Engineer: A helical glutamate, right beside a lysine, marks this site on the iron-only hydrogenase system regulator.

The target is: MKKVAVISAILEEPKECQFKFNEVVSGFKGIIKGRMGIPCEEEGVSIVCIAVVGEMDTINSLTGKLGNIPHVSVKTSISKKEV

The starting antibody Fv is: VH: EVQLVESGGGLVQPGGSLRLSCAASGFTFSFYYMNWVRQAPGKGLEWVGEINNFFGFITTHYAESVKGRFTISRDDSKNSLYLQMNSLKTEDTAVYYCARLMSLDGPGGRLAVALDPWGQGTTVTVSS VL: DIVMTQTPLSLSVTPGQPASISCKSSQSLLKSDRKNYLNWVLQKPGQSPQRLIYEVSNRFSGVPDRFSGSGSGTDFTLKISRVEAEDVGVYYCMQLLKKSTFGQGTKLEIK

Modelled complex:
Amino acid sequence: MKKVAVISAILEEPKECQFKFNEVVSGFKGIIKGRMGIPCEEEGVSIVCIAVVGEMDTINSLTGKLGNIPHVSVKTSISKKEV
Amino acid sequence: EVQLVESGGGLVQPGGSLRLSCAASGFTFSFYYMNWVRQAPGKGLEWVGEINNFFGFITTHYAESVKGRFTISRDDSKNSLYLQMNSLKTEDTAVYYCARLMSLDGPGGRLAVALDPWGQGTTVTVSS
Amino acid sequence: DIVMTQTPLSLSVTPGQPASISCKSSQSLLKSDRKNYLNWVLQKPGQSPQRLIYEVSNRFSGVPDRFSGSGSGTDFTLKISRVEAEDVGVYYCMQLLKKSTFGQGTKLEIK
């Protein structure tokens, strides 16, 4: 059963964690429908939103792997609609 | 093998322009901040600038000594980093290195950063 | 910009003897995550710079254990317990907290 979700993340030390963040995201290409990132340089963080459609277990795995990266704060909003 | 290879150095007159290239291989180029560092003859290392690609958003930063004259760019589809140098001065004479900002797992699972690898360098001489 | 100041700028050491290099930053390199953003880089004669130590005291793979780093905040030290001929070169401290800057370098020579 596929779900629609938005994963929001804040990279609080982008120079340290960007590589790992990119690596994790690249392993989930099959569920990613779009992404947008804005480097907030004066604040020293980077902000990203990732639109995903996929199985709930896969979305949760992506969320969990991103959240395990030091200096990454992640939250996932899941649509009530099933697809 | 992770490699960086610079090219494009040469002799140029003051006020001239030159474009340096850095070819990357052995890693996913688009994932990393990239840097230019230079070394004037008989002198120490001087950071020139950095460039990053964050989900298509390109950011650059420059040392004050080159700001407004140098432009760093990248073509991630070609795994290439560039340094466009305009309004060159004799004090820009140096070996120019490209270097990758690497994120690595440190002791205890902590992340750390370092410049690794460095290229072999390309020599720019600004002289009449 | 964060100014990095190394002392001494030149050091001549008898093989087998220790060496010590000081690096001072104009601002604290310690962030709230308890990390000091200070690395050491070595440039051997005729070569490109190479990684040596990250986060004050952590050796990269392949770096001999005779190299050690210490310090915090604004004061950092690189030590070589027994200098060998292969250690000749110029040692740079480097901060990665903001726009990267390097110390002036310390040239290590063998007597």
């Amino acid at each position: 059963m596929k779900k629609v979700a938005v994963i929001s993340a804040i990279l609080e030390e982008p120079k340290e964690c960007q590589f790992k963040f990119n690596e994790v995201v690249s392993g989930f290409k099959g569920i990613i429908k779009g992404r947008m990132g804005i480097p907030c340089e004066e604040e020293g963080v980077s902000i990203v939103c990732i639109a995903v459609v996929g199985e709930m277990d896969t979305i949760n795995s992506l969320t969990g792997k991103l959240g395990n990266i030091p200096h990454v704060s992640v939250k996932t909003s899941i649509s009530k609609k099933e697809v | 093998e992770v490699q960086l290879v610079e090219s494009g150095g040469g002799l140029v007159q003051p006020g001239g322009s030159l474009r340096l290239s850095c070819a990357a291989s052995g890693f996913t180029f688009s994932f990393y901040y990239m840097n230019w560092v230079r070394q004037a003859p008989g002198k120490g290392l001087e950071w020139v600038g950095e460039i990053n690609n964050f989900f298509g958003f390109i950011t650059t930063h420059y040392a004050e000594s080159v700001k407004g004259r140098f432009t760093i760019s990248r073509d991630d589809s070609k795994n290439s980093l560039y340094l466009q140098m305009n309004s060159l001065k004799t004090e820009d004479t140096a070996v120019y290195y490209c270097a990758r900002l690497m994120s690595l797992d440190g002791p205890g699972g902590r992340l750390a950063v370092a410049l690794d690898p460095w290229g072999q360098g390309t020599t720019v001489t600004v002289s009449s | 910009d964060i100014v990095m100041t190394q002392t001494p700028l030149s050091l001549s050491v008898t093989p087998g003897q220790p060496a010590s290099i000081s690096c001072k930053s104009s601002q604290s390199l310690l962030k709230s995550d308890r990390k000091n953003y200070l690395n050491w880089v070595l440039q051997k004669p005729g070569q490109s710079p190479q990684r040596l130590i990250y986060e004050v005291s952590n050796r990269f793979s392949g770096v001999p254990d005779r190299f050690s780093g210490s310090g915090s905040g604004t004061d950092f030290t690189l030590k070589i317990s027994r200098v060998e001929a292969e250690d000749v070169g110029v040692y740079y401290c480097m901060q990665l907290l903001k726009k990267s800057t390097f110390g002036q370098g310390t040239k290590l020579e063998i007597k």

Analyst: Every structure and outcome here comes from computation rather than experiment. Numbering runs sequentially along each chain. H: and L: mark the heavy and light chains, and target residues, like that Glu16 and Lys15, have no prefix.

Engineer: H:Leu101 rests against Lys15, and H:Val113 against Glu16. With H:L101D/H:V113E, is binding tightened or loosened?

Analyst: Greatly loosened, by the prediction, so the starting design remains the incumbent. No reliable pose emerges. Two new carboxylates near Glu16 may repel it.

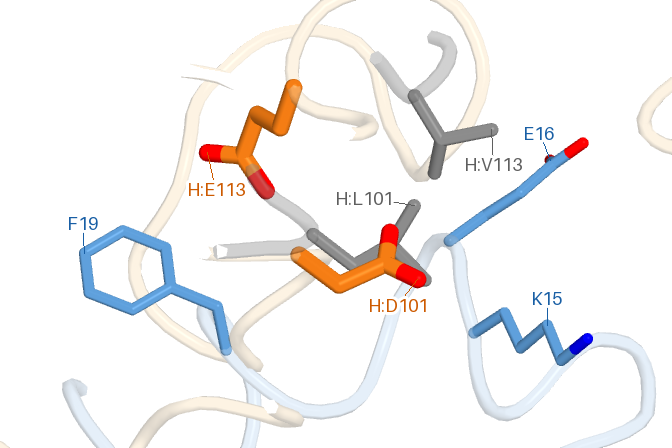
H:L101D/H:V113E overlaid on the earlier pose, with old side chains gray, new ones orange, and target Lys15, Glu16 and Phe19 blue. Throughout, dashed lines are the polar contacts of just the one model drawn; the text goes by what most predictions agree on, which may be fewer bonds.

Engineer: H:Tyr33 touches Lys15 and Gln18, H:Asn52 hydrogen-bonds Gln18, H:Phe54 sits among Leu11, Ile38 and Val48, and H:Phe57 covers Pro39. If the incumbent acquires H:Y33R/H:N52D/H:F54L/H:F57R, which way does binding move?

Analyst: Far downward, in the model, with no credible pose. Trading aromatic surface for charge probably suits these nonpolar strands poorly.

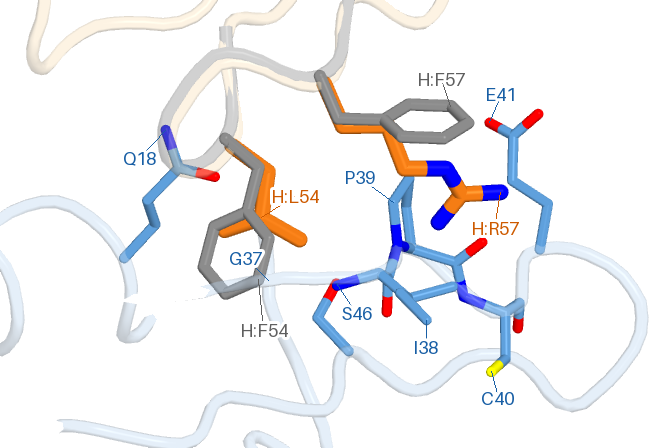
H:F54L/H:F57R overlaid on the earlier pose, near Gln18, Ile38, Pro39 and Glu41.

Engineer: H:Val113 touches Glu16, and L:Lys35 forms a salt bridge with it. Does H:V113N/L:K35Q improve or worsen binding?

Analyst: Neither; it is predicted neutral and isn't kept. H:Asn113 hydrogen-bonds the Lys15 backbone, the salt bridge goes, and L:Asp33 no longer crowds Glu13 and Glu16. Gains and losses may cancel.

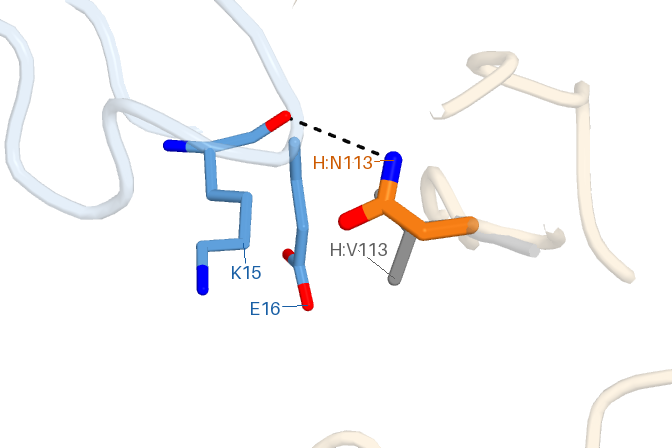
H:V113N beside Lys15 and Glu16.

Engineer: Next to H:Phe54 on the strands, H:Phe55 touches Phe21, Arg35, Gly37 and Val48, while L:Tyr37 hydrogen-bonds Glu16. Is H:F54W/H:F55Y/L:Y37R deleterious?

Analyst: No, it is computed to be advantageous and becomes the incumbent. H:Trp54 takes over Phe21 from its neighbor, reaches Pro39 and hydrogen-bonds the Ile47 backbone. L:Arg37 forms a salt bridge with Glu16, though H:Asp105 loses its own with Lys20. The indole's size and NH donor plausibly help, as may the charge pairing.

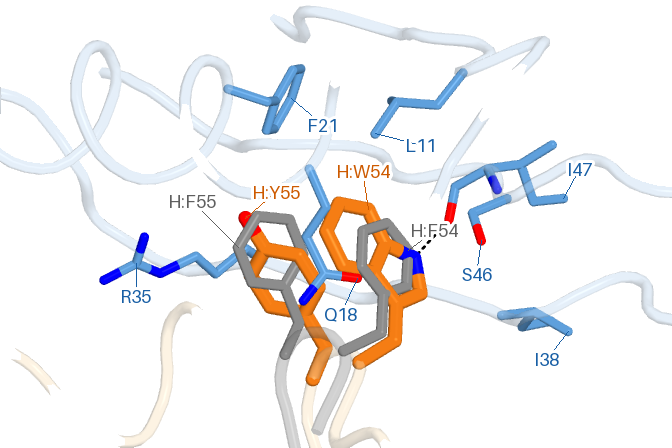
H:F54W/H:F55Y among Leu11, Phe21, Arg35 and Ile47.

Engineer: H:Phe31 lies on Phe19 and Asn22, H:Glu50 pairs with Lys15, H:Asn52 bonds to Gln18, and L:Asp33 to His71. Does H:F31I/H:E50D/H:N52T/L:D33N tighten or loosen binding?

Analyst: It is expected to loosen it sharply, and the pose is uncertain. Shorter side chains may fail to reach Lys15 and Gln18, but no single change can be blamed.

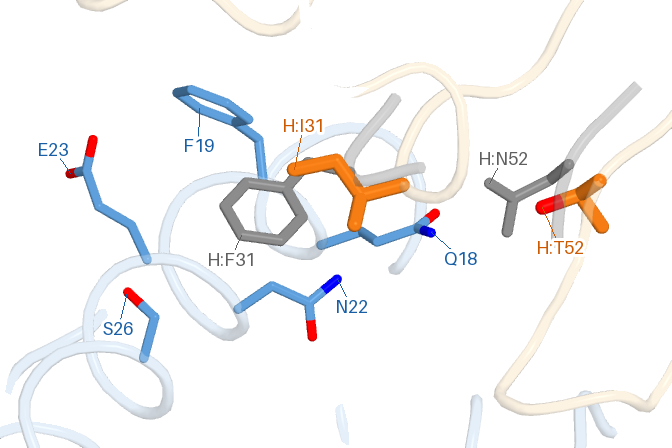
H:F31I/H:N52T near Gln18, Phe19 and Asn22.

Engineer: H:Tyr32 meets Phe19, H:Tyr33 meets Lys15 and Gln18, and H:Tyr55 covers Arg35, Gly37 and Val48. Where would binding go with H:Y32F/H:Y33N/H:Y55A?

Analyst: Downward, the prediction says. H:Phe32 keeps Phe19, but H:Asn33 hardly reaches its partners, and H:Ala55 touches only Arg35 and Met36. H:Trp54 also loses Leu11 and Phe21. Removing the rings probably thins the packing.

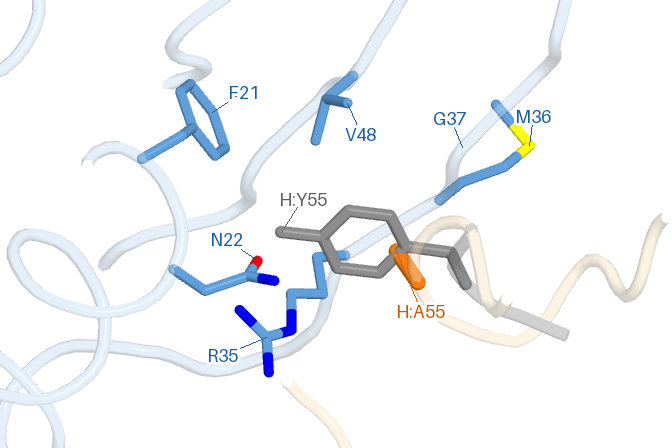
H:Y55A with Arg35, Met36, Gly37 and Val48.

Engineer: H:Trp54 bonds to the Ile47 backbone, and H:Ser103 to the Glu16 backbone. Is binding better or worse with H:W54F/H:S103P?

Analyst: Worse, as modelled. Both bonds disappear, and H:Phe54 gives up Phe21 and Pro39, while H:Pro103 still touches Phe19. Neither replacement has a side-chain donor, which likely matters.

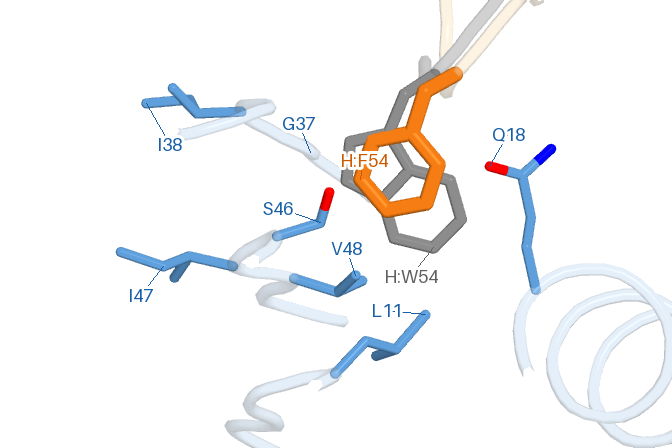
H:W54F among Leu11, Ile38, Ile47 and Val48.

Engineer: H:Asn53 only grazes Gln18, and L:Leu97 has no lasting contact. Does H:N53R/L:L97G harm binding?

Analyst: No, it brings a predicted gain and is carried forward. H:Arg53 bonds to Gln18 and L:Gly97 to Lys15, both through their backbones, although L:Lys31 loses its bridge to Glu13. The benefit may come from how the loops settle, more than from arginine's charge.

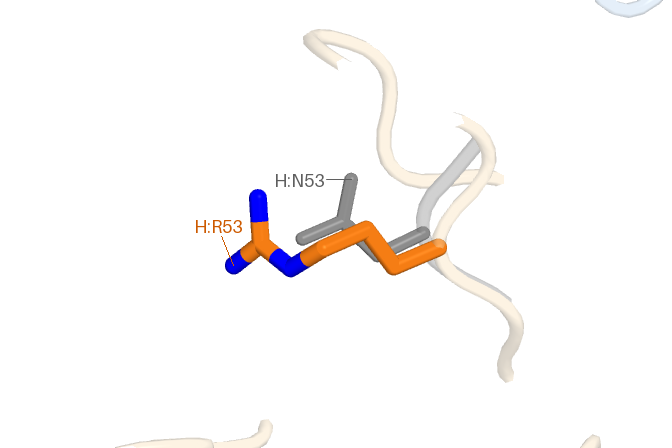
H:N53R, with no target residue near enough to draw.

Engineer: L:Gly97 now holds Lys15, and H:Arg110 skims Pro70 and His71. With H:R110F/L:G97Y, is binding tighter or looser?

Analyst: Much looser, by computation, without a dependable pose. Tyrosine may crowd the approach to Lys15, though the other change could contribute.

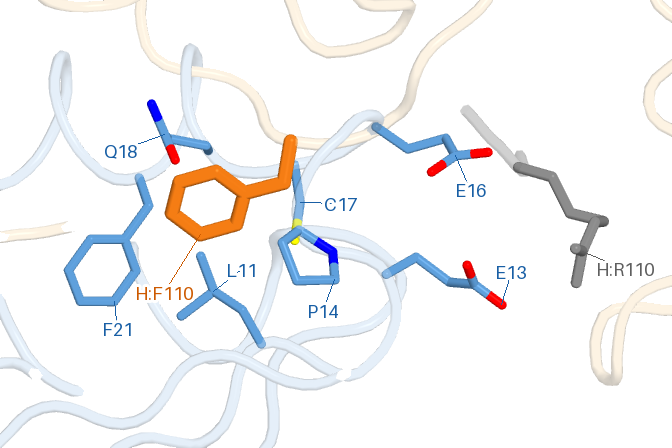
H:R110F overlaid on the earlier pose, with Glu13, Pro14, Glu16 and Cys17.

Engineer: H:Tyr55 lies over Arg35, Gly37 and Val48, and H:Leu101 against Lys15. Given H:Y55Q/H:L101Y, which direction does binding take?

Analyst: The expected direction is down. H:Tyr101 still touches Lys15, but H:Val113 no longer does, and H:Gln55 loses Arg35. A ring may cover that arginine better than a flexible amide.

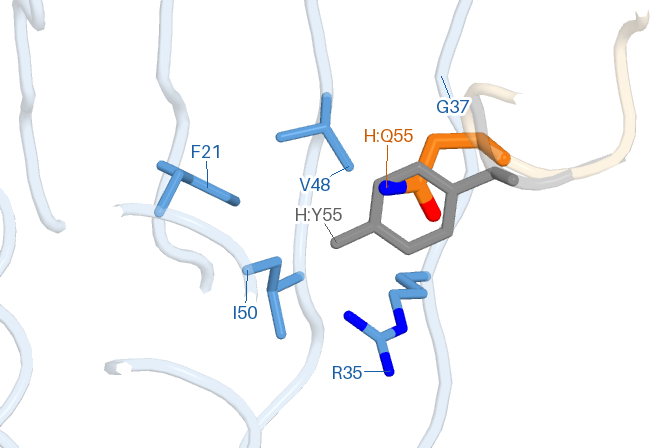
H:Y55Q near Phe21, Arg35, Gly37 and Val48.

Engineer: H:Tyr32 touches Phe19, while H:Gly106, L:Leu29 and L:Lys31 have no stable partner. Does H:Y32H/H:G106A/L:L29F/L:K31R improve or worsen binding?

Analyst: It improves predicted binding, giving a new incumbent. H:His32 keeps Phe19, and H:Ala106 and L:Phe29 stay unengaged. L:Arg31 lies against Glu13 and forms a salt bridge with Glu16, while L:Ser32 gains hydrogen bonds to Glu13. Engaging this acidic pair seems the likeliest cause, though no change is isolated.

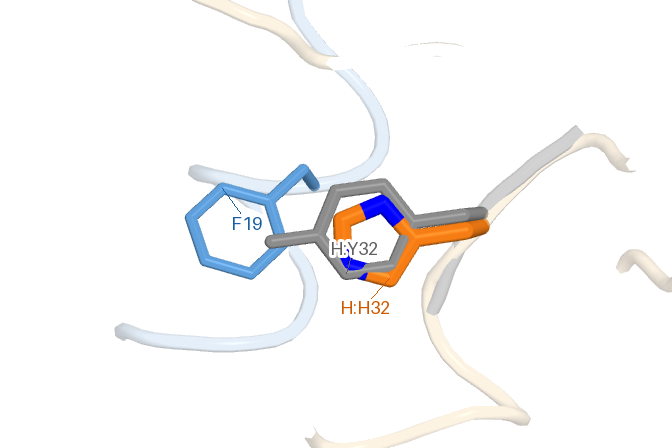
H:Y32H beside Phe19.

Engineer: H:Phe31 spans the helix from Phe19 to Ser26, H:His32 meets Phe19, H:Asn52 bonds to Gln18, and H:Leu111 touches Glu16, Cys17 and Pro70. Is H:F31S/H:H32R/H:N52H/H:L111M deleterious?

Analyst: Yes, strongly so in the model. H:Arg32 and H:Met111 keep those partners, but H:Ser31 scarcely reaches the helix, and H:His52 bonds to Glu41 instead. The lost ring and amide are the likely costs.

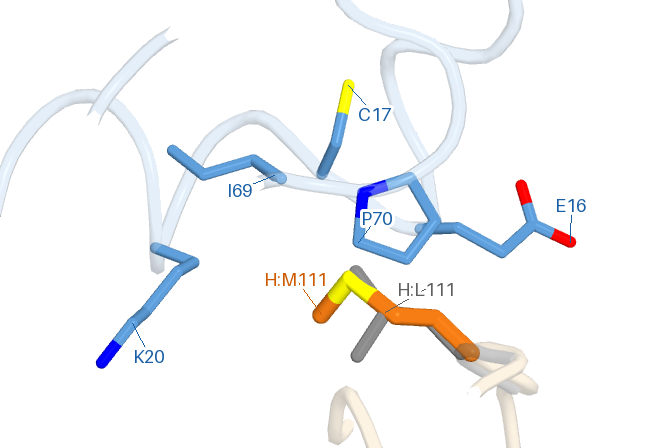
H:L111M with Glu16, Cys17 and Pro70.

Engineer: H:Ala112 brushes Glu16, and L:Arg37 now bridges both Glu13 and Glu16. If the incumbent takes H:A112Y/L:R37Y, where does binding move?

Analyst: Steeply downward, as predicted. H:Tyr112 finds no consistent partner, and L:Tyr37 only grazes Glu16. A neutral ring presumably can't replace a cation between two carboxylates.

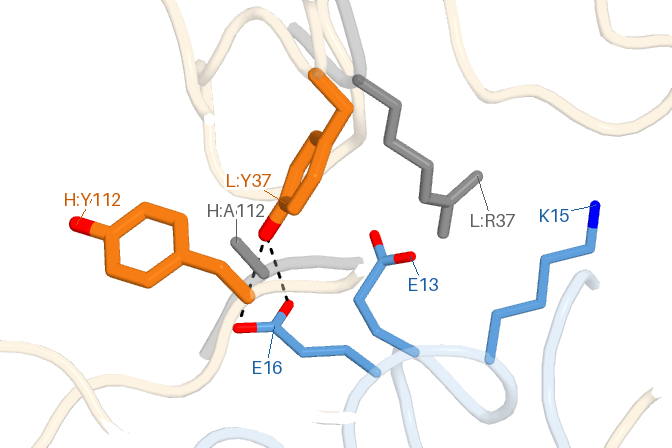
H:A112Y/L:R37Y near Glu13, Lys15 and Glu16.

Engineer: H:Phe31 covers the helix, H:Val113 touches Lys15 and Glu16, and L:Ser32 bonds to Glu13. Is binding tightened or loosened by H:F31L/H:V113K/L:S32A?

Analyst: Loosened considerably, on the computed evidence. H:Leu31 misses Glu23 and Ser26, and L:Ala32 releases Glu13. H:Lys113 bonds to the Lys15 and Glu16 backbones, but H:Ser103 and H:Leu111 lose contacts with Glu16. The new bonds apparently can't repay those losses.

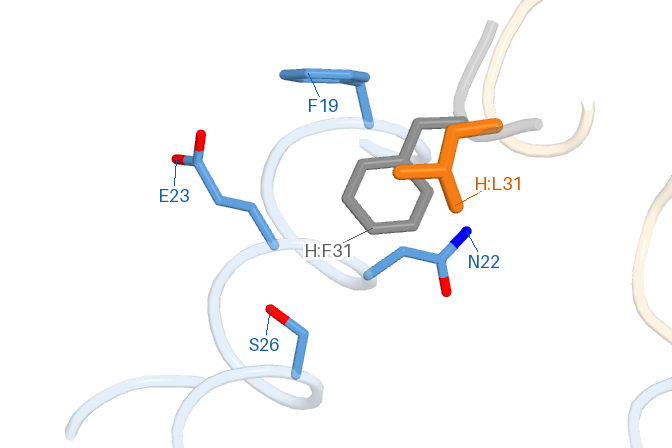
H:F31L along Phe19, Asn22, Glu23 and Ser26.

Engineer: H:Trp54 bonds to Ile47, L:Arg37 pairs with Glu13 and Glu16, and L:Lys98 bonds to the Glu41 backbone. Does H:W54F/L:R37Y/L:K98R improve or worsen binding?

Analyst: It is predicted to worsen it greatly. L:Arg98 keeps its bond, but H:Phe54 loses Ile47 and Phe21. L:Tyr37 hydrogen-bonds Glu16, probably a poor substitute for salt bridges.

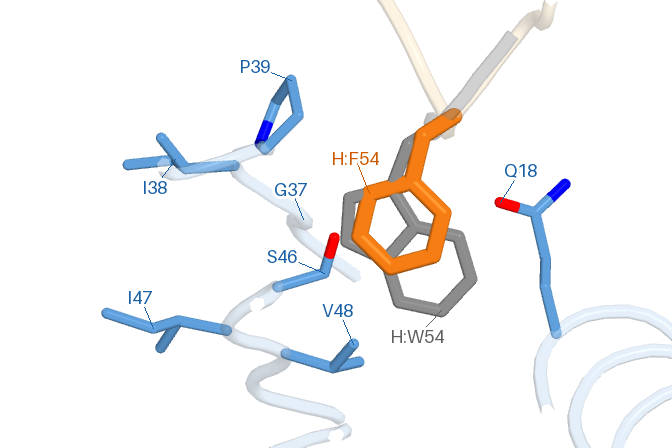
H:W54F beside Ile38, Pro39, Ile47 and Val48.

Engineer: H:His32 touches Phe19, and H:Asn52 bonds to Gln18, which H:Arg53 now only brushes. Is H:H32W/H:N52L/H:R53T harmful?

Analyst: Yes, the modelled loss is large. H:Trp32 keeps Phe19 and the H:Thr53 backbone bonds to Gln18, but H:Leu52 disengages, and H:Phe31 and L:Gly97 lose their backbone bonds. The asparagine may organize this polar network.

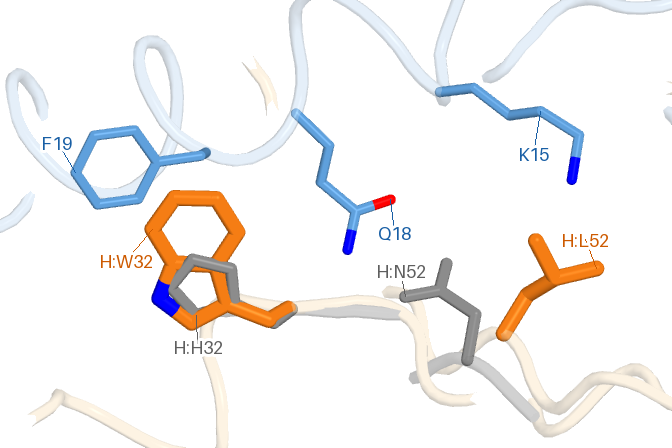
H:H32W/H:N52L near Lys15, Gln18 and Phe19.

Engineer: Which design comes out best?

Analyst: The one carrying H:Y32H/H:N53R/H:F54W/H:F55Y/H:G106A and L:L29F/L:K31R/L:Y37R/L:L97G. Its predicted binding is far better than the start's, with a confidently modelled interface.

Its sequence is: VH: EVQLVESGGGLVQPGGSLRLSCAASGFTFSFHYMNWVRQAPGKGLEWVGEINRWYGFITTHYAESVKGRFTISRDDSKNSLYLQMNSLKTEDTAVYYCARLMSLDAPGGRLAVALDPWGQGTTVTVSS VL: DIVMTQTPLSLSVTPGQPASISCKSSQSFLRSDRKNRLNWVLQKPGQSPQRLIYEVSNRFSGVPDRFSGSGSGTDFTLKISRVEAEDVGVYYCMQLGKKSTFGQGTKLEIK

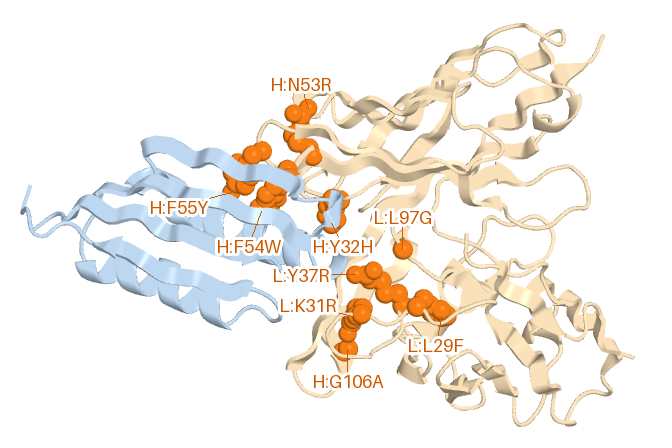
The whole final complex, target pale blue and binder pale orange, with side chains that differ from the start as orange spheres.

Engineer: So what does this target want from a binder?

Analyst: The changes come in groups, so individual preferences are inferences. On the strands, the predictions favor aromatics: H:Trp54 for broad packing and its bond to Ile47, flanked by H:Tyr55 and H:Phe57. Along the helix, they favor rings at H:Phe31 and H:Tyr33, with the H:Asn52 amide on Gln18. Glu13 and Glu16 suit L:Arg31, L:Arg37 and the L:Ser32 hydroxyl, while Lys15 takes the acidic H:Glu50 and the backbone of tiny L:Gly97.

They disfavor shrinking those aromatics, replacing H:Asn52, neutralizing L:Arg37, adding bulk at L:Gly97, or putting either charge in place of H:Val113.